# Mutating a nanobody against a Desulfobulbales phage tail protein

The target, a Desulfobulbales phage tail protein or one domain of it: MNPRFVLGANSLQFTRGIRYPVSRPVEKIQVIDRTGGGSLQVEDLGTTIKTFPIVFRGLPLADYQALKTWHNTICNGAANPFTYYDEEGNAHTVRLLTTKIDFPETSYHRFAGELLLEVVG

The starting binder, a nanobody: DVQLVESGGGLVQPGGSLRLSCAASGRTLSDYNVGWFRQAPGKAREFVVAINPYGDTHDAVSLEGRFTISRDNAKNTVYLQINSLRPEDTAVYYCASVGPGFYFNAEDESQYDYWGQGTLVTVSS

Modelled complex:
Amino acid sequence: MNPRFVLGANSLQFTRGIRYPVSRPVEKIQVIDRTGGGSLQVEDLGTTIKTFPIVFRGLPLADYQALKTWHNTICNGAANPFTYYDEEGNAHTVRLLTTKIDFPETSYHRFAGELLLEVVG
Amino acid sequence: DVQLVESGGGLVQPGGSLRLSCAASGRTLSDYNVGWFRQAPGKAREFVVAINPYGDTHDAVSLEGRFTISRDNAKNTVYLQINSLRPEDTAVYYCASVGPGFYFNAEDESQYDYWGQGTLVTVSS
Repeated sequence: MNPRFVLGANSLQFTRGIRYPVSRPVEKIQVIDRTGGGSLQVEDLGTTIKTFPIVFRGLPLADYQALKTWHNTICNGAANPFTYYDEEGNAHTVRLLTTKIDFPETSYHRFAGELLLEVVG
Repeated sequence: DVQLVESGGGLVQPGGSLRLSCAASGRTLSDYNVGWFRQAPGKAREFVVAINPYGDTHDAVSLEGRFTISRDNAKNTVYLQINSLRPEDTAVYYCASVGPGFYFNAEDESQYDYWGQGTLVTVSS
């Protein structure tokens, strides 16, 4: 399924899918030190980071313009979390961490670029 | 084409409640995005609340949750429930709609293709 963003009644249904390969990074925030005896000391800061790097290849002009409006007006950069429906239709609450939407036009009215979404909470 | 008729406006006391109706004819609203806007005398028209075809809702934060939208597909009608009415809620209330599309920005009145003629709500002080 093509990606979809929802915030309240606002919606953006992309008309193009994401580019493979697809990744879903998961990261733990930890401080790892070695003791004087050589043992590992691990401080777990209690945070797991999950992100969705979304890559578009050939995003149509209308989709790209709507994405810029979504960024500037609806989610206000990273300020307002929203629902992301992934390629399998699963819902995730995310923030858009990509603060600059400036996708190169790779052919007439077709844009290529990447978004980074981070799961909230 | 969709024709929208608002009803249920009138004179109410502060602190009261009122339910407005937006009845549609010509086409079903079940697949439509529907929004309520209002215009107070001498002011620009402002967004109140909206509902999408999936039942997700979005209200204006400044209205403090006092405005609730609902949909009755069997009656082809959308409702606006207004609670804890204040004198500043005095306005003409408009129902607006637009069919499904790839993009919907509920607060942008230019997104809406069909508008009703409005119903007046007066909150006496």

The target site combined a strand and loop, roughly R4 to T15, with a helical surface spanning A62 to I74. The binder's CDR2 initially lay against target G8 and A9, while CDR3 made backbone hydrogen bonds along the strand and reached the helical surface. Numbering is sequential along each chain, without an antibody scheme. Every structure and binding outcome here was computed, not measured.

Step 1. The first mutations were T57->S and H58->Y in CDR2. T57 had grazed target G8 and A9, while H58 rested against both. The predicted effect was large and positive, making this the running best. Y58 kept those partners and S57 had no stable contact. The binder shifted, its N33 and Y54 hydrogen bonding to target Q13 and N2 respectively, so repositioning may explain the gain.

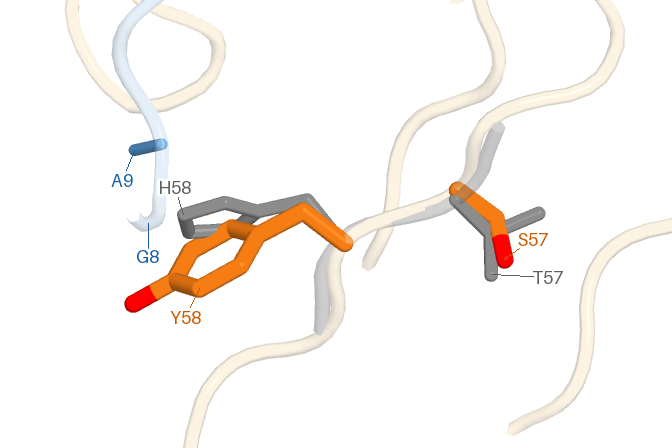
H58->Y and T57->S near target G8 and A9 (blue), with old side chains (gray) overlaid on the new pose and its side chains (orange). Each close-up shows one of several predicted models, with close polar atoms joined by dashes; a bond that most other predictions lack is treated as absent in the text.

Step 2. F102->L and F104->Y altered CDR3. F102 had nestled among target L12, F14, A66 and other mostly hydrophobic residues; F104 had paired backbones with target S11. The change was computed to be unfavorable and was dropped. Both positions kept their backbone bonds, but L102 reached less of the hydrophobic patch, a plausible cost of its smaller size.

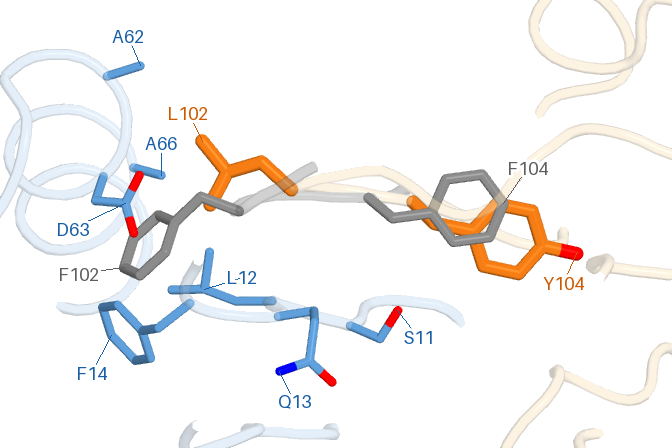
F102->L and F104->Y beside target S11, L12, F14 and A66.

Step 3. G101->H and F104->I replaced a CDR3 glycine that skimmed target Q13 and the residue bonded to target S11. The predicted effect was positive, and both were carried forward. H101 still only skimmed Q13, whereas I104 leaned against it and retained the S11 bond. Beta-branched isoleucine suits strands, which may have helped, though neither mutation was tested alone.

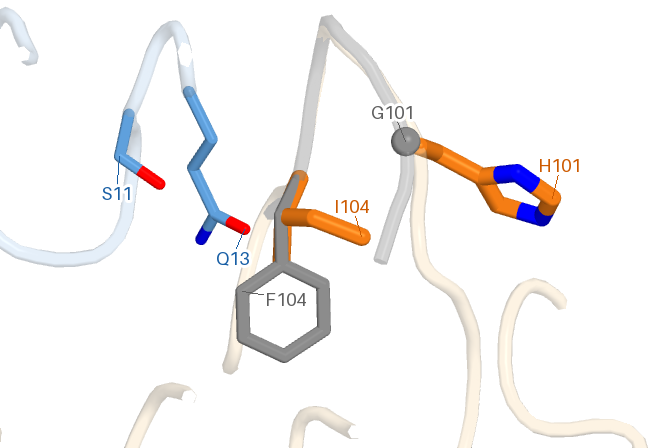
F104->I and G101->H with target S11 and Q13.

Step 4. N33->P, Y58->F and I104->V spanned all three CDRs. N33 had hydrogen bonded to target Q13, Y58 had covered G8 and A9, and I104 had met S11 and Q13. The combination was computed to be strongly unfavorable and gave no reliable pose. Proline cannot replace asparagine's side-chain hydrogen bonding, one possible cause.

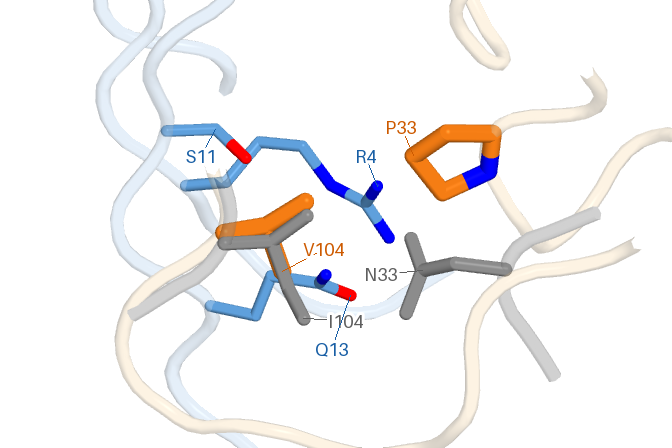
I104->V and N33->P with target R4, S11 and Q13.

Step 5. In CDR2, D56->E accompanied Y58->H. D56 had formed a salt bridge with target R4 and touched Y85; Y58 lay over target G8 and A9. With a negative predicted effect, the running best stood. In a shifted pose, E56 hydrogen bonded to target Y85 and H58 to the A9 backbone, perhaps too little to repay the lost salt bridge.

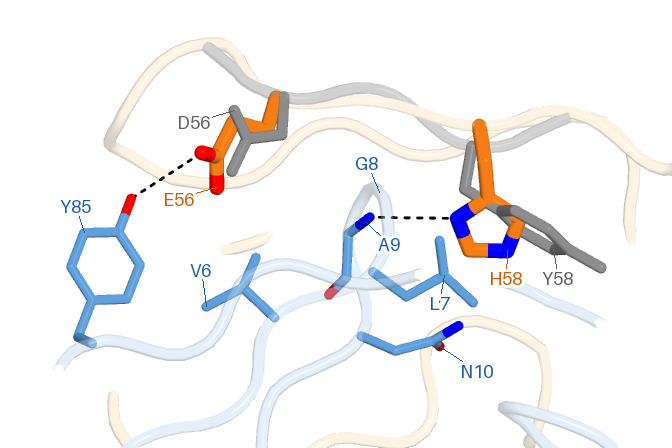
Y58->H and D56->E near target G8, A9 and Y85, with the old binder overlaid on the new pose.

Step 6. F102->W and Y103->N changed CDR3's neighboring rings. Both had contacted target L12 and A66, with F102 also reaching F14 and D63, and Y103 reaching N10 and I74. The predicted effect was strongly negative, and the binder could not be placed with confidence. Tryptophan may have been too bulky, or asparagine too small and polar.

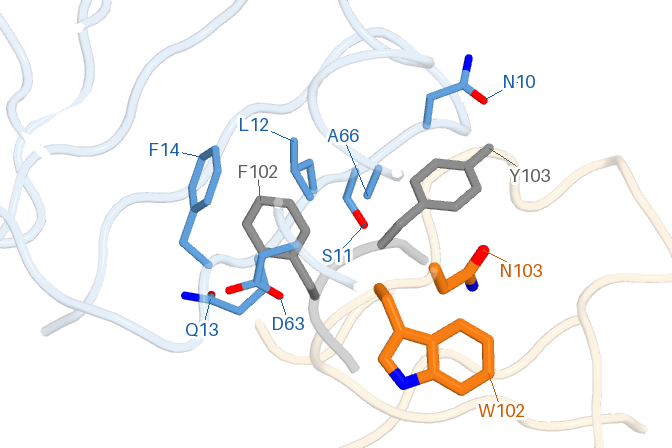
F102->W and Y103->N with target N10, L12, F14 and A66.

Step 7. Y58->H, Y103->F and I104->Y came together. Y58 had covered target G8 and A9, Y103 had hydrogen bonded to target N10, and I104 had met target S11 and Q13. Computed to be favorable, this became the running best. The pose shifted: F103 lay against target L12, A66, T69 and I74, Y104 touched A9, and binder H58 and N52 both hydrogen bonded to the A9 backbone. This closer hold on the loop plausibly outweighed the bonds lost.

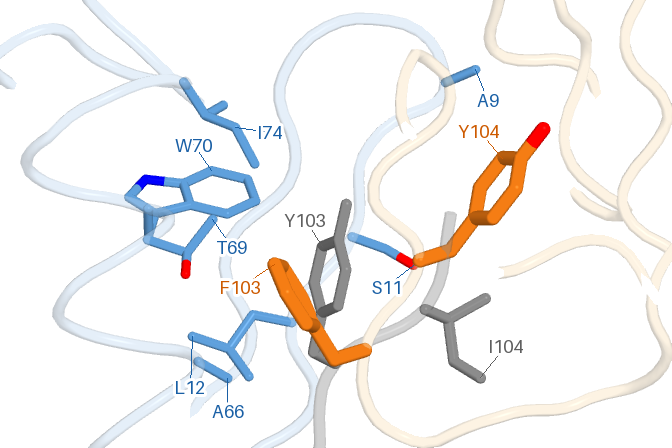
Y103->F and I104->Y among target A9, S11, L12, T69 and I74.

Step 8. The next mutations were D56->P and F102->M. D56 now only brushed target V6, G8 and A9, while F102 sat among target L12, T15, A62, D63 and A66. The pair was computed to be highly unfavorable, leaving no trustworthy pose. Proline may have distorted CDR2, or flexible methionine may have filled the ring's space poorly.

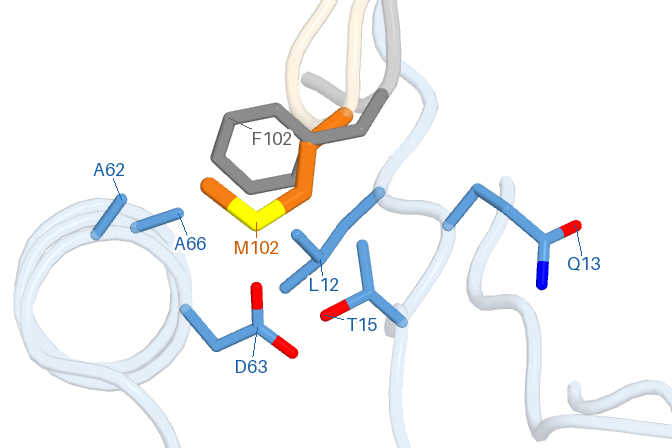
F102->M with target L12, T15, A62, D63 and A66.

Step 9. D56->E lengthened that peripheral acid, and Y104->W enlarged the residue touching target A9 and bonded to S11. A large negative effect was predicted. No dependable pose emerged, so crowding by tryptophan remained only a guess.

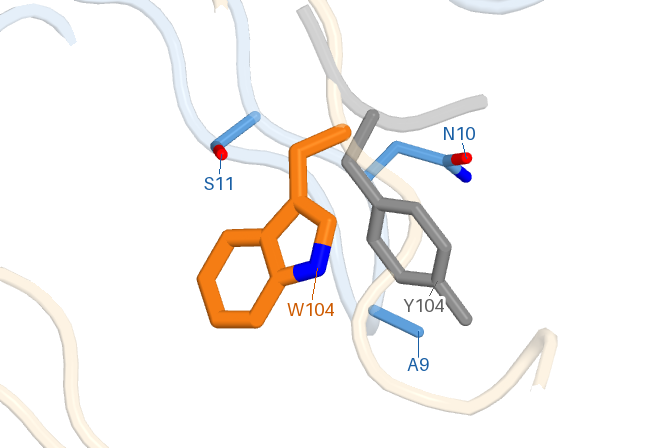
Y104->W beside target A9, N10 and S11.

Step 10. F102->L and F103->I made aliphatic the two rings that bridged target L12 and the helical surface. The predicted effect was sharply negative. Both replacements reached the helical surface but neither touched L12, and binder N52 and H58 lost their bonds to target A9. Smaller side chains apparently could not span the same gap.

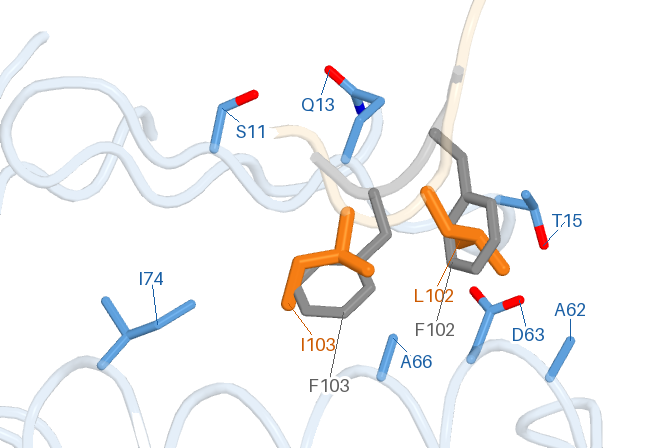
F102->L and F103->I near target T15, A62, A66 and I74.

Step 11. N52->L and Y54->Q altered CDR2, where N52 had hydrogen bonded to the target A9 backbone and Y54 had grazed target R4. This was computed to be very unfavorable. L52 moved to target V6 and Q54 to Y85, while binder F103 left target A66 and T69. Leucine's side chain cannot hydrogen bond, which may have let the binder slide.

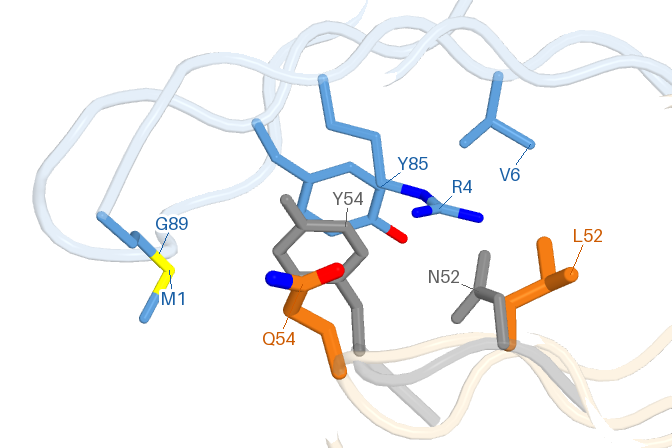
N52->L and Y54->Q near target R4, V6 and Y85, with the old binder overlaid on the new pose.

Step 12. I51->Q in CDR2 joined Y104->H and A106->T in CDR3. I51 had scarcely reached target A9, Y104 had met A9 and S11, and A106 had made a backbone hydrogen bond to N10. The predicted effect was heavily negative. Without a credible pose, contacts could not explain the loss.

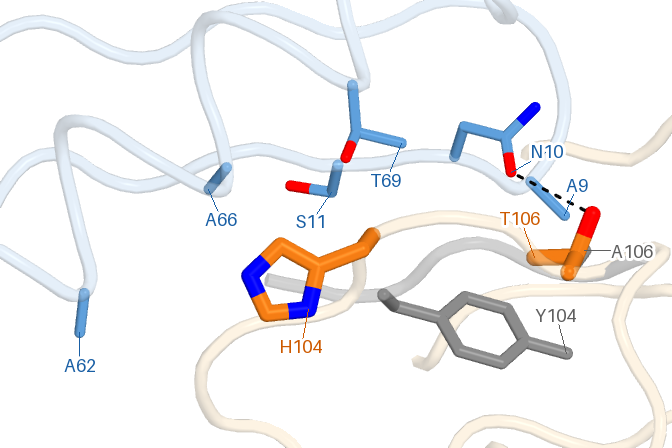
Y104->H and A106->T with target A9, N10 and S11.

Step 13. N52->W, D56->V and S57->M made CDR2 more hydrophobic. N52 had bonded to target A9, while the others lightly touched that loop. The trio was computed to be strongly unfavorable, and its placement was uncertain. Tryptophan probably fitted poorly where a small amide had met the target backbone, though any of the three could have contributed.

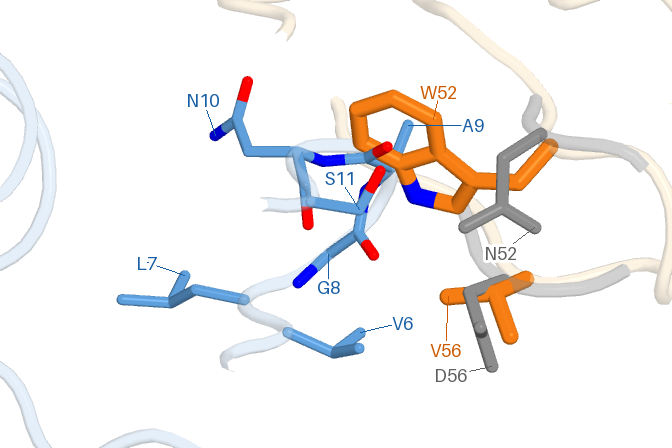
N52->W and D56->V near target V6 through S11, with the variant overlaid on the earlier pose.

Step 14. D56->M replaced the acid at the fringe of the target loop, and Y104->L the tyrosine contacting target A9 and S11. The predicted effect was large and negative. Neither new residue held a stable contact, and binder N52 lost target A9. Losing the backbone pairing with S11 may have loosened the interface.

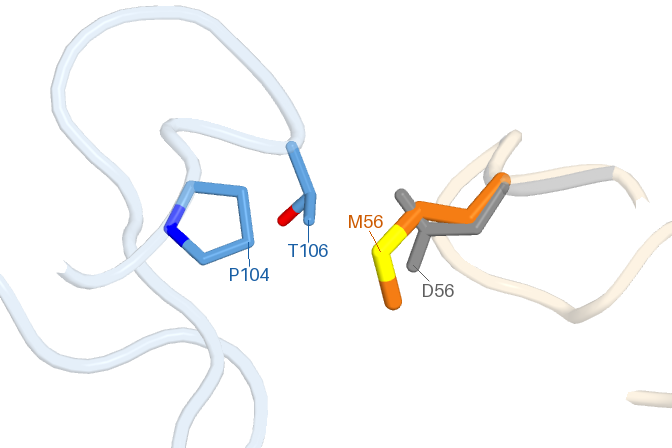
D56->M with target P104 and T106, with the old binder overlaid on the new pose.

Step 15. S57->T, F103->Y and Y104->F restored three starting residues. S57 had brushed target G8 and A9, F103 had bridged L12 and the helical surface, and Y104 had met A9 and S11. The reversal was computed to be highly unfavorable. All three positions kept their partners, but binder N52 and H58 lost their bonds to target A9, suggesting an indirect cost.

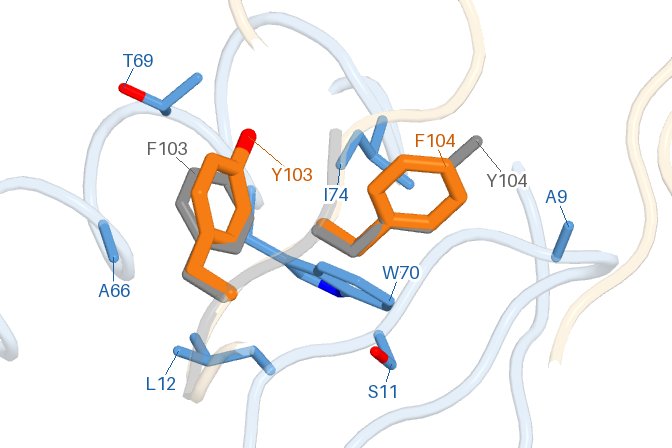
F103->Y and Y104->F among target A9, S11, L12, A66 and I74.

Step 16. S57->T was combined with F102->L and Y104->I. S57 had skirted the target loop, F102 had lain between target L12 and the helical surface, and Y104 had rested on target A9. The predicted effect was strongly negative. T57 had no lasting contact, L102 lost target T15, I104 lost A9, and binder N52 gave up its A9 bond. The backbone bonds at 102 and 104 survived, so they were apparently insufficient alone.

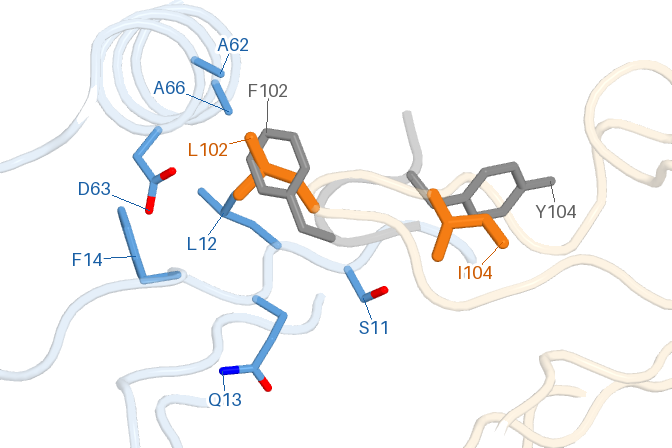
F102->L and Y104->I beside target S11, L12, Q13 and A66.

Step 17. S57->T and Y104->F changed the serine skirting target G8 and A9 and the tyrosine meeting A9 and S11. The pair was computed to be unfavorable, so the running best stood. F104 kept those contacts and T57 gained a backbone bond to target A9, but binder N52 and H58 lost their bonds to it, the likely cost. Step 15 differed only by carrying Y103 and showed a larger drop, which supported phenylalanine there.

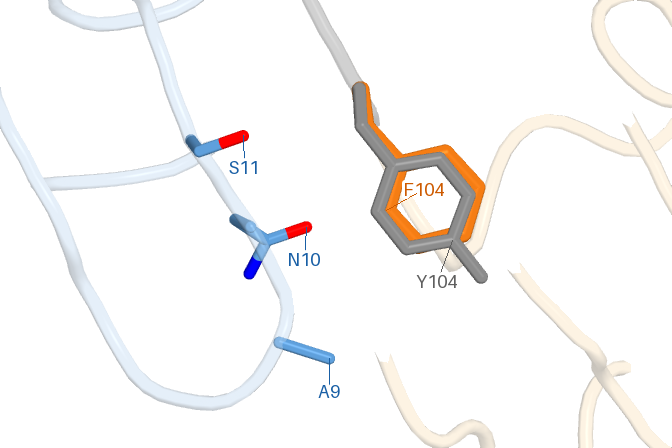
Y104->F with target A9, N10 and S11.

The best design overall came from step 7: DVQLVESGGGLVQPGGSLRLSCAASGRTLSDYNVGWFRQAPGKAREFVVAINPYGDSHDAVSLEGRFTISRDNAKNTVYLQINSLRPEDTAVYYCASVGPHFFYNAEDESQYDYWGQGTLVTVSS

It carried T57->S, G101->H, Y103->F and F104->Y, with H58 restored. Its interface was modelled with confidence, and the predicted effect relative to the start was large and positive.

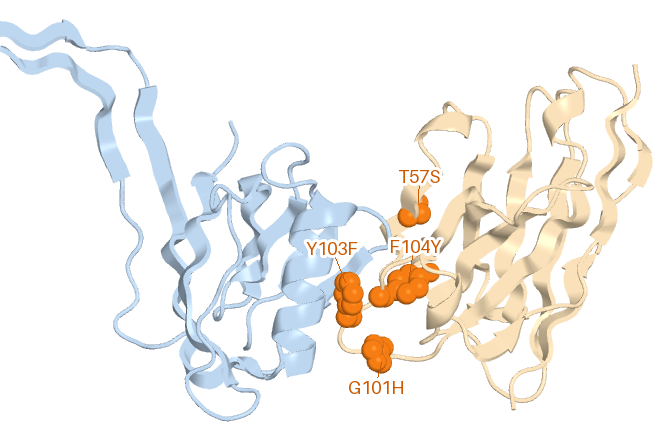
The final complex, with the target pale blue, the binder pale orange and side chains differing from the start as orange spheres.

The predictions favored a binder whose CDR3 made backbone hydrogen bonds from positions 102, 104 and 106 to target Q13, S11 and N10, with phenylalanines at 102 and 103 bridging target L12 and the helical surface. They also favored compact hydrogen-bonding side chains, binder N52 and H58, at the target A9 backbone. Binder positions 58 and 104 depended on context: Y58 and I104 served in an earlier pose, and H58 and Y104 each appeared in an unfavorable step before succeeding together alongside F103.

The predictions disfavored every variant that replaced binder F102, removed the ring at 103, made 52 hydrophobic or altered D56, although these mutations always came with others. Even conservative swaps such as S57->T with Y104->F were best avoided, since they appeared to disturb neighboring hydrogen bonds to the target loop.